Side-chain swaps in an antibody Fv modelled against a chitin-binding type-4 domain-containing protein

The target was a chitin-binding type-4 domain-containing protein from Mandibulata, possibly a single domain of it.

Target sequence: MIRIILLSTLVCIVLGHGRLRDPPSRSSAWREGFNTPANYNDNELFCGGFTNQWLRNGGKCGICGDPWQNPTPRANELGGKYGKGVITRTYKKGQVISTTIELTTTHKGWYELRLCPLAAGTDKTDATQECFDKHILQQADGSSGRIKVTAQKIYKVDMKLPNDVVCEHCVIQWHYNAGNNWGKCENGGHATGCGPQETFRGCADVKIEL

Starting Fv, with heavy (HC) and light (LC) chains each numbered sequentially: VH: QVQLQESGPGLVAPSQSLSITCTVSGFSSTSYKDNWVRQPPGKGLEWLGMIFQLGRTFYNSALKSRLSISKDNSKSQVFLKMNSLHTDDTARYYCARYDVSLEHYWGQGTTLTVSS VL: DIVLTQSPASLSASVGETVTITCRASGNINGELAWYQQKQGKSPQLLVYYAFMLADGVPSRFSGSGSGTQYSLKINSLQPDDFGSYYCQHEYSNVYTFGGGTKLEIK

The predicted pose of the binder on its target:
């Protein structure tokens, strides 16, 4: 049974649900005992849904999964309701770090973890997607930085931090590109997993030391 | 091979204090929370409270005035203290660790009898 | 604190039957509900989390459902090993209260 499925036309855009648990994200850190606002819908950071992301906003999404059209700072961005700047992990540069992704519903596809150092002494300027795109974290075992999503619910993956990034405040982005929507493939034809897909994101505030 | 072991006094007189220790071994996860749960003979489970890895605590509101949960990370121990014991506090006391990856580990429990 | 009311308090059924246990919360818990099984003399074991997600190793004849304030655990095709007590627990607002329990006896 395709689970989500309360509304038949909306169900053609099947919702995957997931959250970044470790490093504890801005929306989920309360689950790990940090004194941050509770968010019981922290597995719904999906850009306002497929239609909102792709048909209304040209595929754009807030860096932490909020709907693109929401005013900045969006709820999960620094200065928003959940963007309190609480550092939830301190790492060392080049460290192999344990990460945990929880998917409450899975829809194939893949996810990446991306890193953006914030400028020292800035007045709450958050990361940009361009910054995240420069530092895609790799798996510690030397395999791809892109983790394939299967039927597994909990993803506990060791990731390698860059040897050359130190920050008093970095943001780690979880970016999940689902694979369950039907669409046009780049090389012609149509298949599930081709074309635009649902996007899920989460952002965690971390420190990386020498 | 995660193991949790509760140890406590077994028998305590009314009005005195209880101290139970939970010792955790074989665990290496990066985040967790430790729960205390009790079960009176022939009755259901009652959640007492919890302590997160970083020390933040939450308690059952009905018992909060008598409870204190603390821990010693260097010994991998979690402590439950309960003051002003009454015979109704007679129960089996469990500790349980909930890991960030949703694994739950329970001790076998230890029995406390409150009797004069 | 949110109060969970389980029903029935006890239940007898034969092997192969299907049973349903309910859990009602005194306020909305947003699906933050777990089900546990406890066999005589043993520690509780997690069956279901987030109202409907099966824990690893739990047979598919168990299922959870519900939302808001009303939740259910269903056990299809009862086996002798299913005898024991069942508890719901919510995890809303970092207070993890249990329901009163349901004792399931196999005829």
């Amino acid at each position: 049974m395709i689970r989500i499925i309360l509304l038949s036309t909306l169900v053609c855009i099947v919702l995957g649900h997931g959250r970044l648990r470790d490093p504890p994200s801005r929306s989920s850190a309360w689950r790990e005992g940090f004194n941050t606002p509770a968010n019981y819908n922290d597995n719904e950071l999906f850009c306002g849904g497929f239609t909102n992301q792709w048909l209304r906003n040209g595929g754009k999404c807030g860096i932490c999964g909020d709907p693109w059209q929401n005013p900045t700072p969006r709820a999960n961005e620094l200065g928003g309701k959940y963007g309190k700047g609480v550092i939830t992990r301190t790492y060392k540069k080049g460290q192999v770090i344990s990460t945990t992704i929880e998917l409450t519903t899975t829809h194939k596809g893949w996810y990446e973890l991306r890193l953006c150092p914030l400028a020292a002494g800035t007045d709450k300027t958050d990361a940009t997607q361009e910054c995240f795109d420069k530092h895609i974290l790799q798996q510690a075992d030397g395999s791809s930085g892109r983790i394939k999503v299967t039927a597994q619910k909990i993803y506990k993956v060791d990731m390698k931090l860059p040897n050359d990034v130190v920050c008093e405040h970095c943001v780690i982005q979880w970016h999940y590109n689902a694979g369950n929507n039907w669409g046009k493939c780049e090389n012609g034809g149509h298949a599930t997993g081709c074309g635009p897909q649902e996007t899920f994101r989460g952002c965690a505030d971390v420190k990386i030391e020498l | 091979q995660v193991q949790l072991q509760e140890s406590g006094p077994g028998l305590v007189a009314p009005s005195q204090s209880l101290s139970i220790t939970c010792t955790v071994s074989g665990f290496s996860s990066t985040s967790y929370k430790d729960n205390w749960v009790r079960q009176p003979p022939g009755k259901g489970l009652e959640w007492l409270g919890m302590i997160f890895q970083l020390g933040r605590t939450f308690y059952n509101s009905a018992l909060k005035s008598r409870l204190s949960i603390s821990k010693d990370n260097s010994k991998s121990q979690v402590f439950l203290k309960m003051n002003s014991l009454h015979t109704d506090d007679t129960a089996r006391y469990y500790c349980a660790r909930y890991d960030v990856s949703l694994e739950h580990y329970w001790g076998q429990g230890t029995t406390l009898t409150v009797s004069s | 604190d949110i109060v969970l009311t389980q029903s029935p308090a006890s239940l007898s059924a034969s092997v192969g039957e299907t049973v349903t246990i309910t859990c009602r919360a005194s306020g909305n818990i947003n699906g933050e509900l777990a089900w546990y099984q406890q066999k005589q003399g043993k520690s509780p074991q997690l069956l279901v989390y987030y109202a409907f997600m099966l824990a690893d190793g739990v047979p598919s004849r168990f299922s959870g459902s519900g939302s808001g304030t009303q939740y259910s655990l269903k056990i299809n095709s009862l086996q002798p090993d299913d005898f024991g007590s069942y508890y719901c627990q919510h995890e809303y607002s970092n207070v993890y209260t249990f329901g009163g329990g349901t004792k399931l006896e196999i005829k």

All structures and effects on binding are computational calls, based on how a model judged the interface, and none was measured.

Round 1 tested HC S101K in CDR-H3, where the serine only grazed target Thr100, Ile154 and Lys156. Of the two, the starting design and the variant, the starting design was predicted to be the better binder by far, and it remained the working design. The variant could not be placed on the target with confidence. A long, positive side chain beside target Lys156 may have caused both repulsion and crowding.

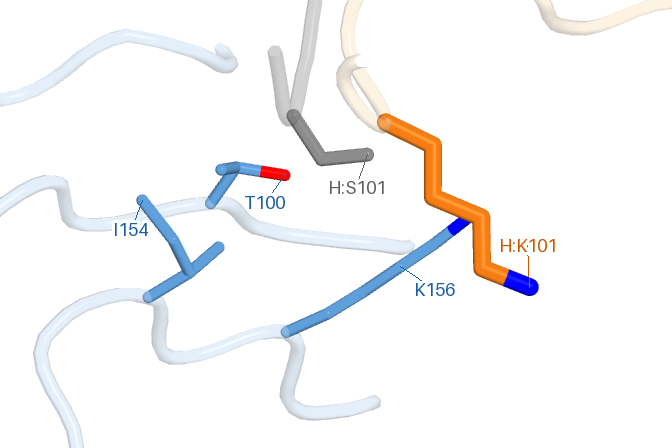
HC S101K with target Thr100, Ile154 and Lys156; in the close-ups, the old side chain is gray, the new one orange and target residues blue. The close-ups each come from a single predicted structure, whose polar contacts are dashed; the text counts only contacts that most of the models share.

Round 2 made the swap HC V100I, at a CDR-H3 valine that packed against target Arg21 and Glu32. Next to the working design, the variant was predicted to bind about equally well, and it was not kept. Isoleucine retained these contacts and also reached target Asp22, while HC Lys33 no longer lay close to the like charge of target Arg21. The extra methylene evidently fitted, but these favorable-looking changes brought no clear benefit.

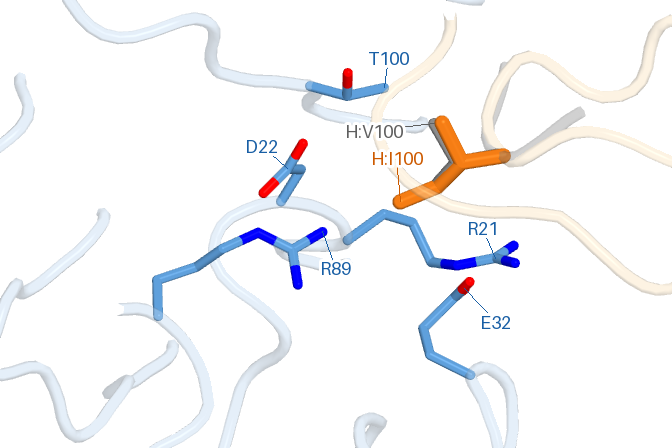
HC V100I with target Arg21, Asp22, Glu32, Arg89 and Thr100.

Round 3 introduced HC S29P in CDR-H1, where the serine had no consistent contact with the target. Modelling suggested that the binder lost affinity, and the swap was dropped. Proline made no steady contact either, but HC Val100 stopped packing against target Glu32. Proline restricts the backbone and removes an amide hydrogen, so it may have reshaped CDR-H1 and disturbed the neighboring loop.

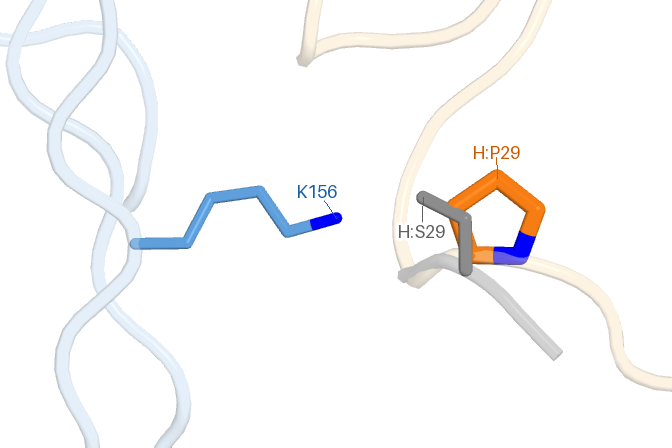
HC S29P with target Lys156.

Round 4 tested LC Y49E, at a framework tyrosine just before CDR-L2 that had no steady target contact. Given this swap, the model expected diminished binding, so the working design stood. Glutamate also lacked a steady contact, and the Fv adopted a different pose on the target. Direct contacts did not explain the loss, although the aromatic ring may have supported the surrounding loops.

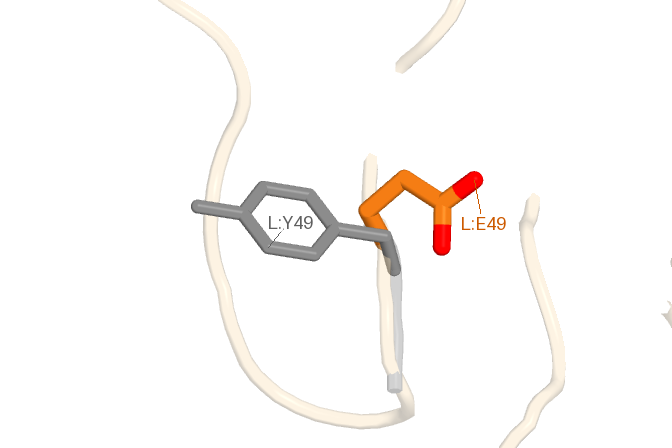
LC Y49E, with the earlier binder laid onto the new pose and no target residue near enough to be drawn.

Round 5 examined LC Y50Q in CDR-L2. The tyrosine hydrogen-bonded to target Arg19 and Glu102 and packed against Glu102 and Thr104. Between the working design and the variant, the prediction favored the working design. Glutamine only brushed target Arg19 and Glu102. HC Thr30 also lost its hydrogen bond to target Asp22, and LC Asn30 and Glu32 no longer packed against target Tyr40. Glutamine can form hydrogen bonds, but it probably could not replace a rigid ring that both covered the target's strands and held a hydroxyl at the right distance.

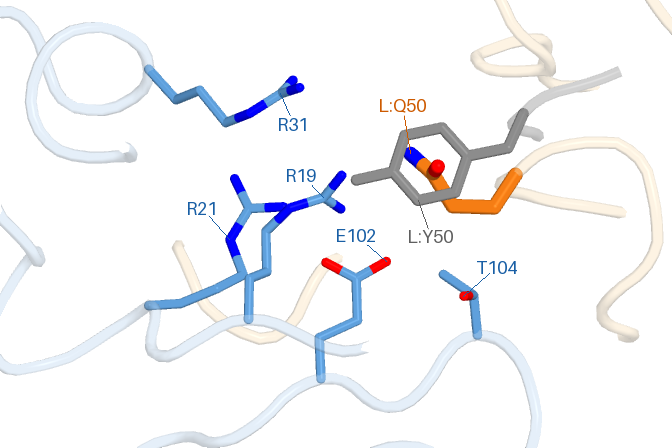
LC Y50Q with target Arg19, Arg21, Arg31, Glu102 and Thr104.

Round 6 combined HC S101T + LC N94H. HC Ser101 lightly touched target Thr100, Ile154 and Lys156, and LC Asn94, in CDR-L3, just reached target Trp30. Compared with the working design, the variant was predicted to bind better, and it became the new working design. HC Thr101 packed against target Ile154, while LC His94 packed against target Trp30 and hydrogen-bonded to its backbone. HC Arg56 also gained a hydrogen bond to the backbone of target Gly33. Threonine adds a methyl group without the length or charge of lysine, and histidine offers a flat ring that can hydrogen-bond. Either could have firmed up a loose contact, and their contributions were not separated.

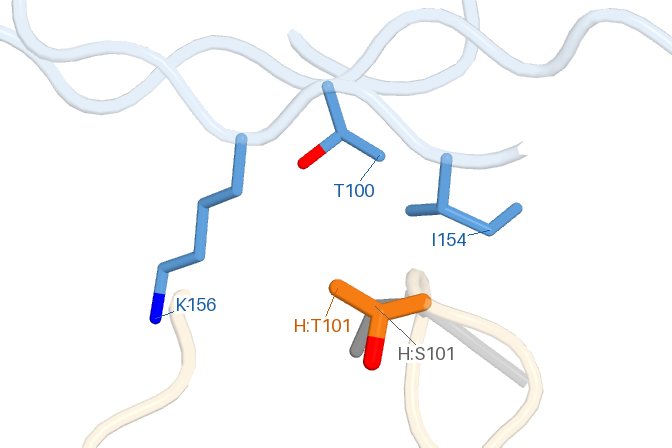
HC S101T with target Thr100, Ile154 and Lys156.

Round 7 tested HC F52K in CDR-H2, where the phenylalanine lay against target Glu32 and Gly33. According to the model, the binder lost much of its affinity, and the swap was discarded. No reliable pose emerged. Although lysine might in principle pair with target Glu32, glycine leaves the backbone exposed, and a flat ring probably covered that surface better than a flexible, charged chain.

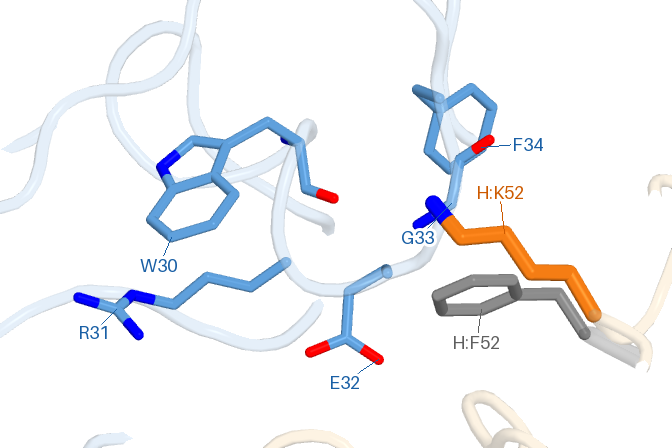
HC F52K, with the variant laid onto the earlier pose, beside target Trp30, Arg31, Glu32, Gly33 and Phe34.

Round 8 made the swap HC S31K, at a CDR-H1 serine that hydrogen-bonded to target Glu32. With lysine there, binding was expected to be greatly diminished, and the serine stayed. The lysine formed a salt bridge with target Asp22 and packed against Asp22 and Arg89, which brought it close to the positive charge of Arg89. The bond to target Glu32 was gone, and HC Val100 no longer packed against target Arg21. The new salt bridge apparently could not offset the repulsion and the lost contacts.

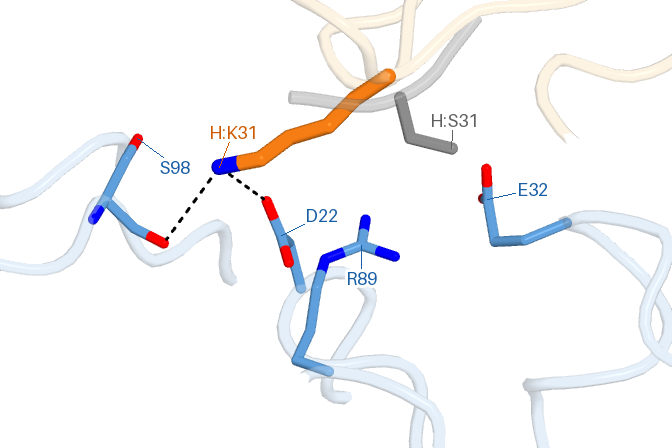
HC S31K with target Asp22, Glu32, Arg89 and Ser98.

Round 9 paired HC R56S + HC V100F. In the working design, HC Arg56 of CDR-H2 hydrogen-bonded to the backbone of target Gly33 and Phe34 and packed against Asn35, while HC Val100 rested on target Arg21. Of the two designs, the working design was by far the better predicted binder. The model found no convincing placement for the variant. Serine was likely too short to reach the target backbone, and phenylalanine may have been too bulky for the valine's site, but the loss could not be assigned to either swap.

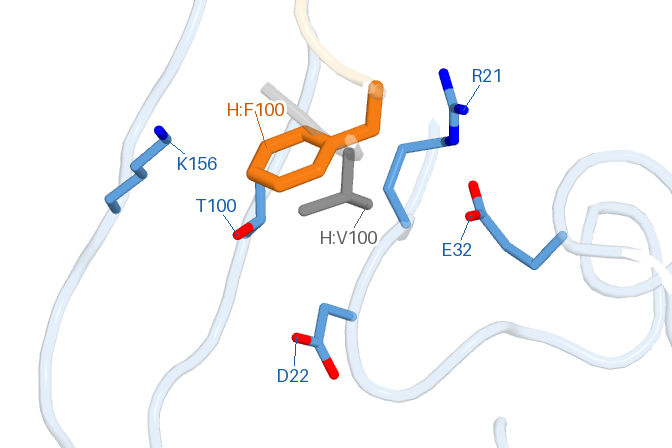
HC V100F with target Arg21, Asp22, Glu32, Thr100 and Lys156.

Round 10 combined HC K33W + LC N30L. HC Lys33, in CDR-H1, made only marginal contact with target Arg31 at this stage, and LC Asn30, in CDR-L1, packed against target Tyr40. Next to the working design, the variant was predicted to bind far worse, and neither swap was kept. Its pose was too uncertain for contacts to be read. Tryptophan may have crowded the interface, or leucine may have suited a polar setting poorly; the pair did not distinguish these possibilities.

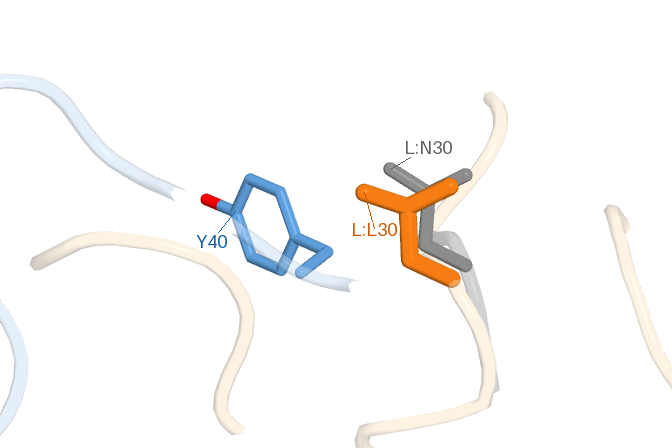
LC N30L, with the variant laid onto the earlier pose, beside target Tyr40.

Round 11 tested HC T30Q + HC V100R. HC Thr30, in CDR-H1, hydrogen-bonded to target Asp22 and, through its own backbone, to target Arg89, while HC Val100 packed against target Arg21. Modelling suggested a large loss of affinity, and the working design was unchanged. HC Gln30 merely grazed target Arg89. HC Arg100 packed against target Asp22 and Thr100, formed a salt bridge with Asp22 and hydrogen-bonded to Ser98 and Thr100, but it also approached the like charge of Lys156. Packing of HC Leu102 on target Glu102 and of LC Tyr50 on target Thr104 was lost. Either swap may have been responsible, but as in round 8, a new salt bridge to Asp22 came with a nearby positive charge and disruption elsewhere.

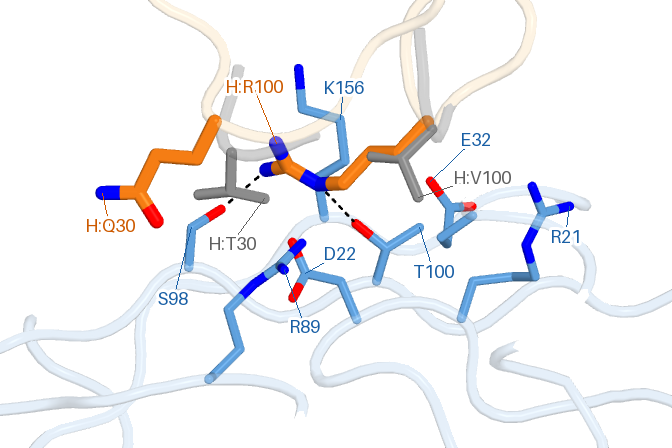
HC T30Q + HC V100R with target Arg21, Asp22, Glu32, Arg89, Ser98, Thr100 and Lys156.

Round 12 introduced HC F52L, at the phenylalanine covering target Glu32 and Gly33. Given leucine, the model expected sharply diminished binding, and the swap was set aside. The complex could not be modelled with confidence. Since both lysine and leucine fared badly, hydrophobicity alone seemed insufficient, and the breadth and flatness of the ring probably mattered.

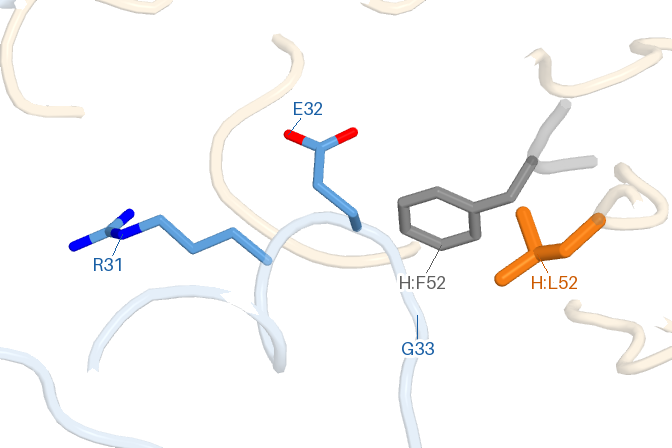
HC F52L with target Arg31, Glu32 and Gly33.

Round 13 examined HC S31R, replacing the serine that hydrogen-bonded to target Glu32. Of the working design and the variant, the former was predicted to bind much better and was retained. The variant had no dependable pose. Together with the lysine result, this suggested that a long, positive side chain was a poor substitute for the small hydroxyl, perhaps because target Arg89 lay beside the nearby acids.

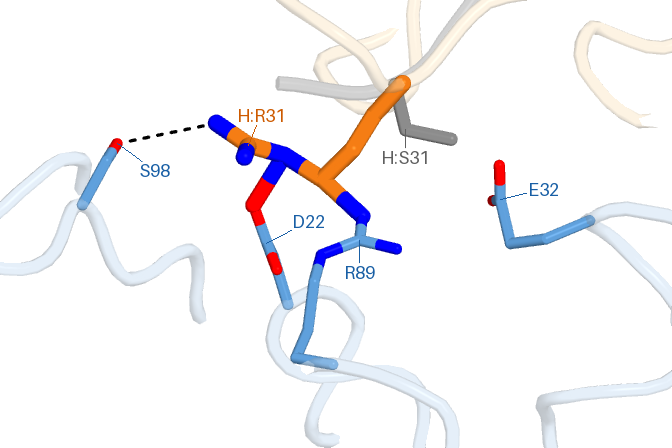
HC S31R with target Asp22, Glu32, Arg89 and Ser98.

Round 14 applied HC V100I to the design carrying HC S101T + LC N94H, in which the valine packed only against target Arg21. Relative to this working design, the variant was predicted to bind better, and it was carried forward. Isoleucine packed against target Arg21, Asp22 and Glu32, although HC Thr101 lost its packing on target Ile154. The same swap had been about neutral in round 2, when valine still reached Glu32. Here the longer side chain may have helped by restoring that contact, suggesting that its value depended on the surrounding sequence.

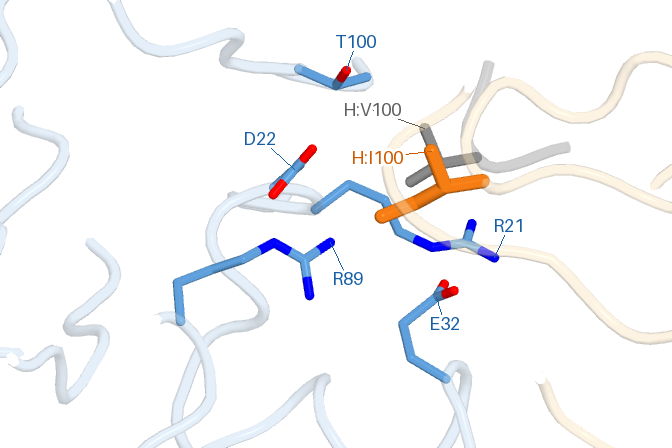
HC V100I with target Arg21, Asp22, Glu32, Arg89 and Thr100.

Round 15 tested HC L54N in CDR-H2, where the leucine packed against target Phe34. Modelling suggested that the binder gained affinity, and the variant became the working design. Asparagine gave up that packing and hydrogen-bonded to the backbone of target Gly33. Elsewhere, LC Asn30 formed hydrogen bonds with target Asn41 and the backbone of Tyr40, and LC Tyr49 packed against target Ile154. LC Asn30 and Glu32 stopped packing on target Tyr40, as did LC Met53 on target Lys153. A small amide probably suited the exposed loop backbone, though the light-chain changes suggested that a shift across the interface also contributed.

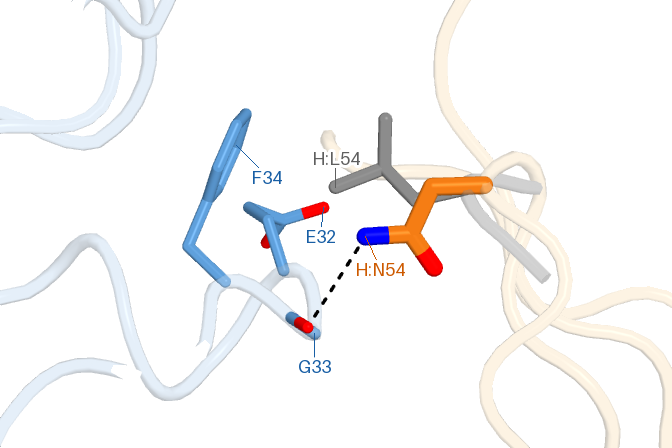
HC L54N with target Glu32, Gly33 and Phe34.

The best design overall carried HC L54N + HC V100I + HC S101T + LC N94H. It had a confidently modelled interface and was predicted to bind far better than the starting Fv.

Final sequence: VH: QVQLQESGPGLVAPSQSLSITCTVSGFSSTSYKDNWVRQPPGKGLEWLGMIFQNGRTFYNSALKSRLSISKDNSKSQVFLKMNSLHTDDTARYYCARYDITLEHYWGQGTTLTVSS VL: DIVLTQSPASLSASVGETVTITCRASGNINGELAWYQQKQGKSPQLLVYYAFMLADGVPSRFSGSGSGTQYSLKINSLQPDDFGSYYCQHEYSHVYTFGGGTKLEIK

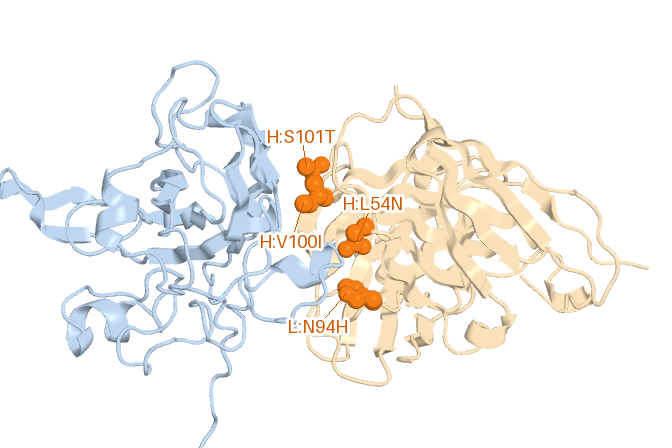
The whole final complex, with the target pale blue, the binder pale orange and the side chains that differ from the start as orange spheres.

Along the target's stretch from Trp30 to Phe34, the predictions favored close packing combined with hydrogen bonds, many of them to backbone. This meant a flat aromatic ring at HC 52, a small hydroxyl at HC 31 for target Glu32, and a short amide at HC 54. The final model also had HC Arg56 bonding to the backbone of target Gly33 and Phe34, LC His94 against target Trp30, and LC Glu32 in a salt bridge with target Arg31, though none of these was tested alone.

On the target's strands, the predictions favored tyrosine at LC 50, bonding to target Arg19, Arg21 and Glu102, and a medium-sized, branched hydrophobic residue at HC 100, against target Arg21, Asp22 and nearby Glu32. A small, uncharged residue suited HC 101, which finally packed against target Lys156 while HC Glu103 formed a salt bridge with that lysine. HC Leu102 and LC Tyr49 covered target Ile154, and LC Asn30 and Tyr92 engaged the target loop at Tyr40.

The predictions disfavored long, positive side chains at HC 31 and HC 101, and possibly HC 100, where the target's own Arg89 or Lys156 lay close. They also disfavored the replacements tried for the rings at HC 52, LC 49 and LC 50, and proline at HC 29, so even residues without a steady target contact could not be assumed free to change.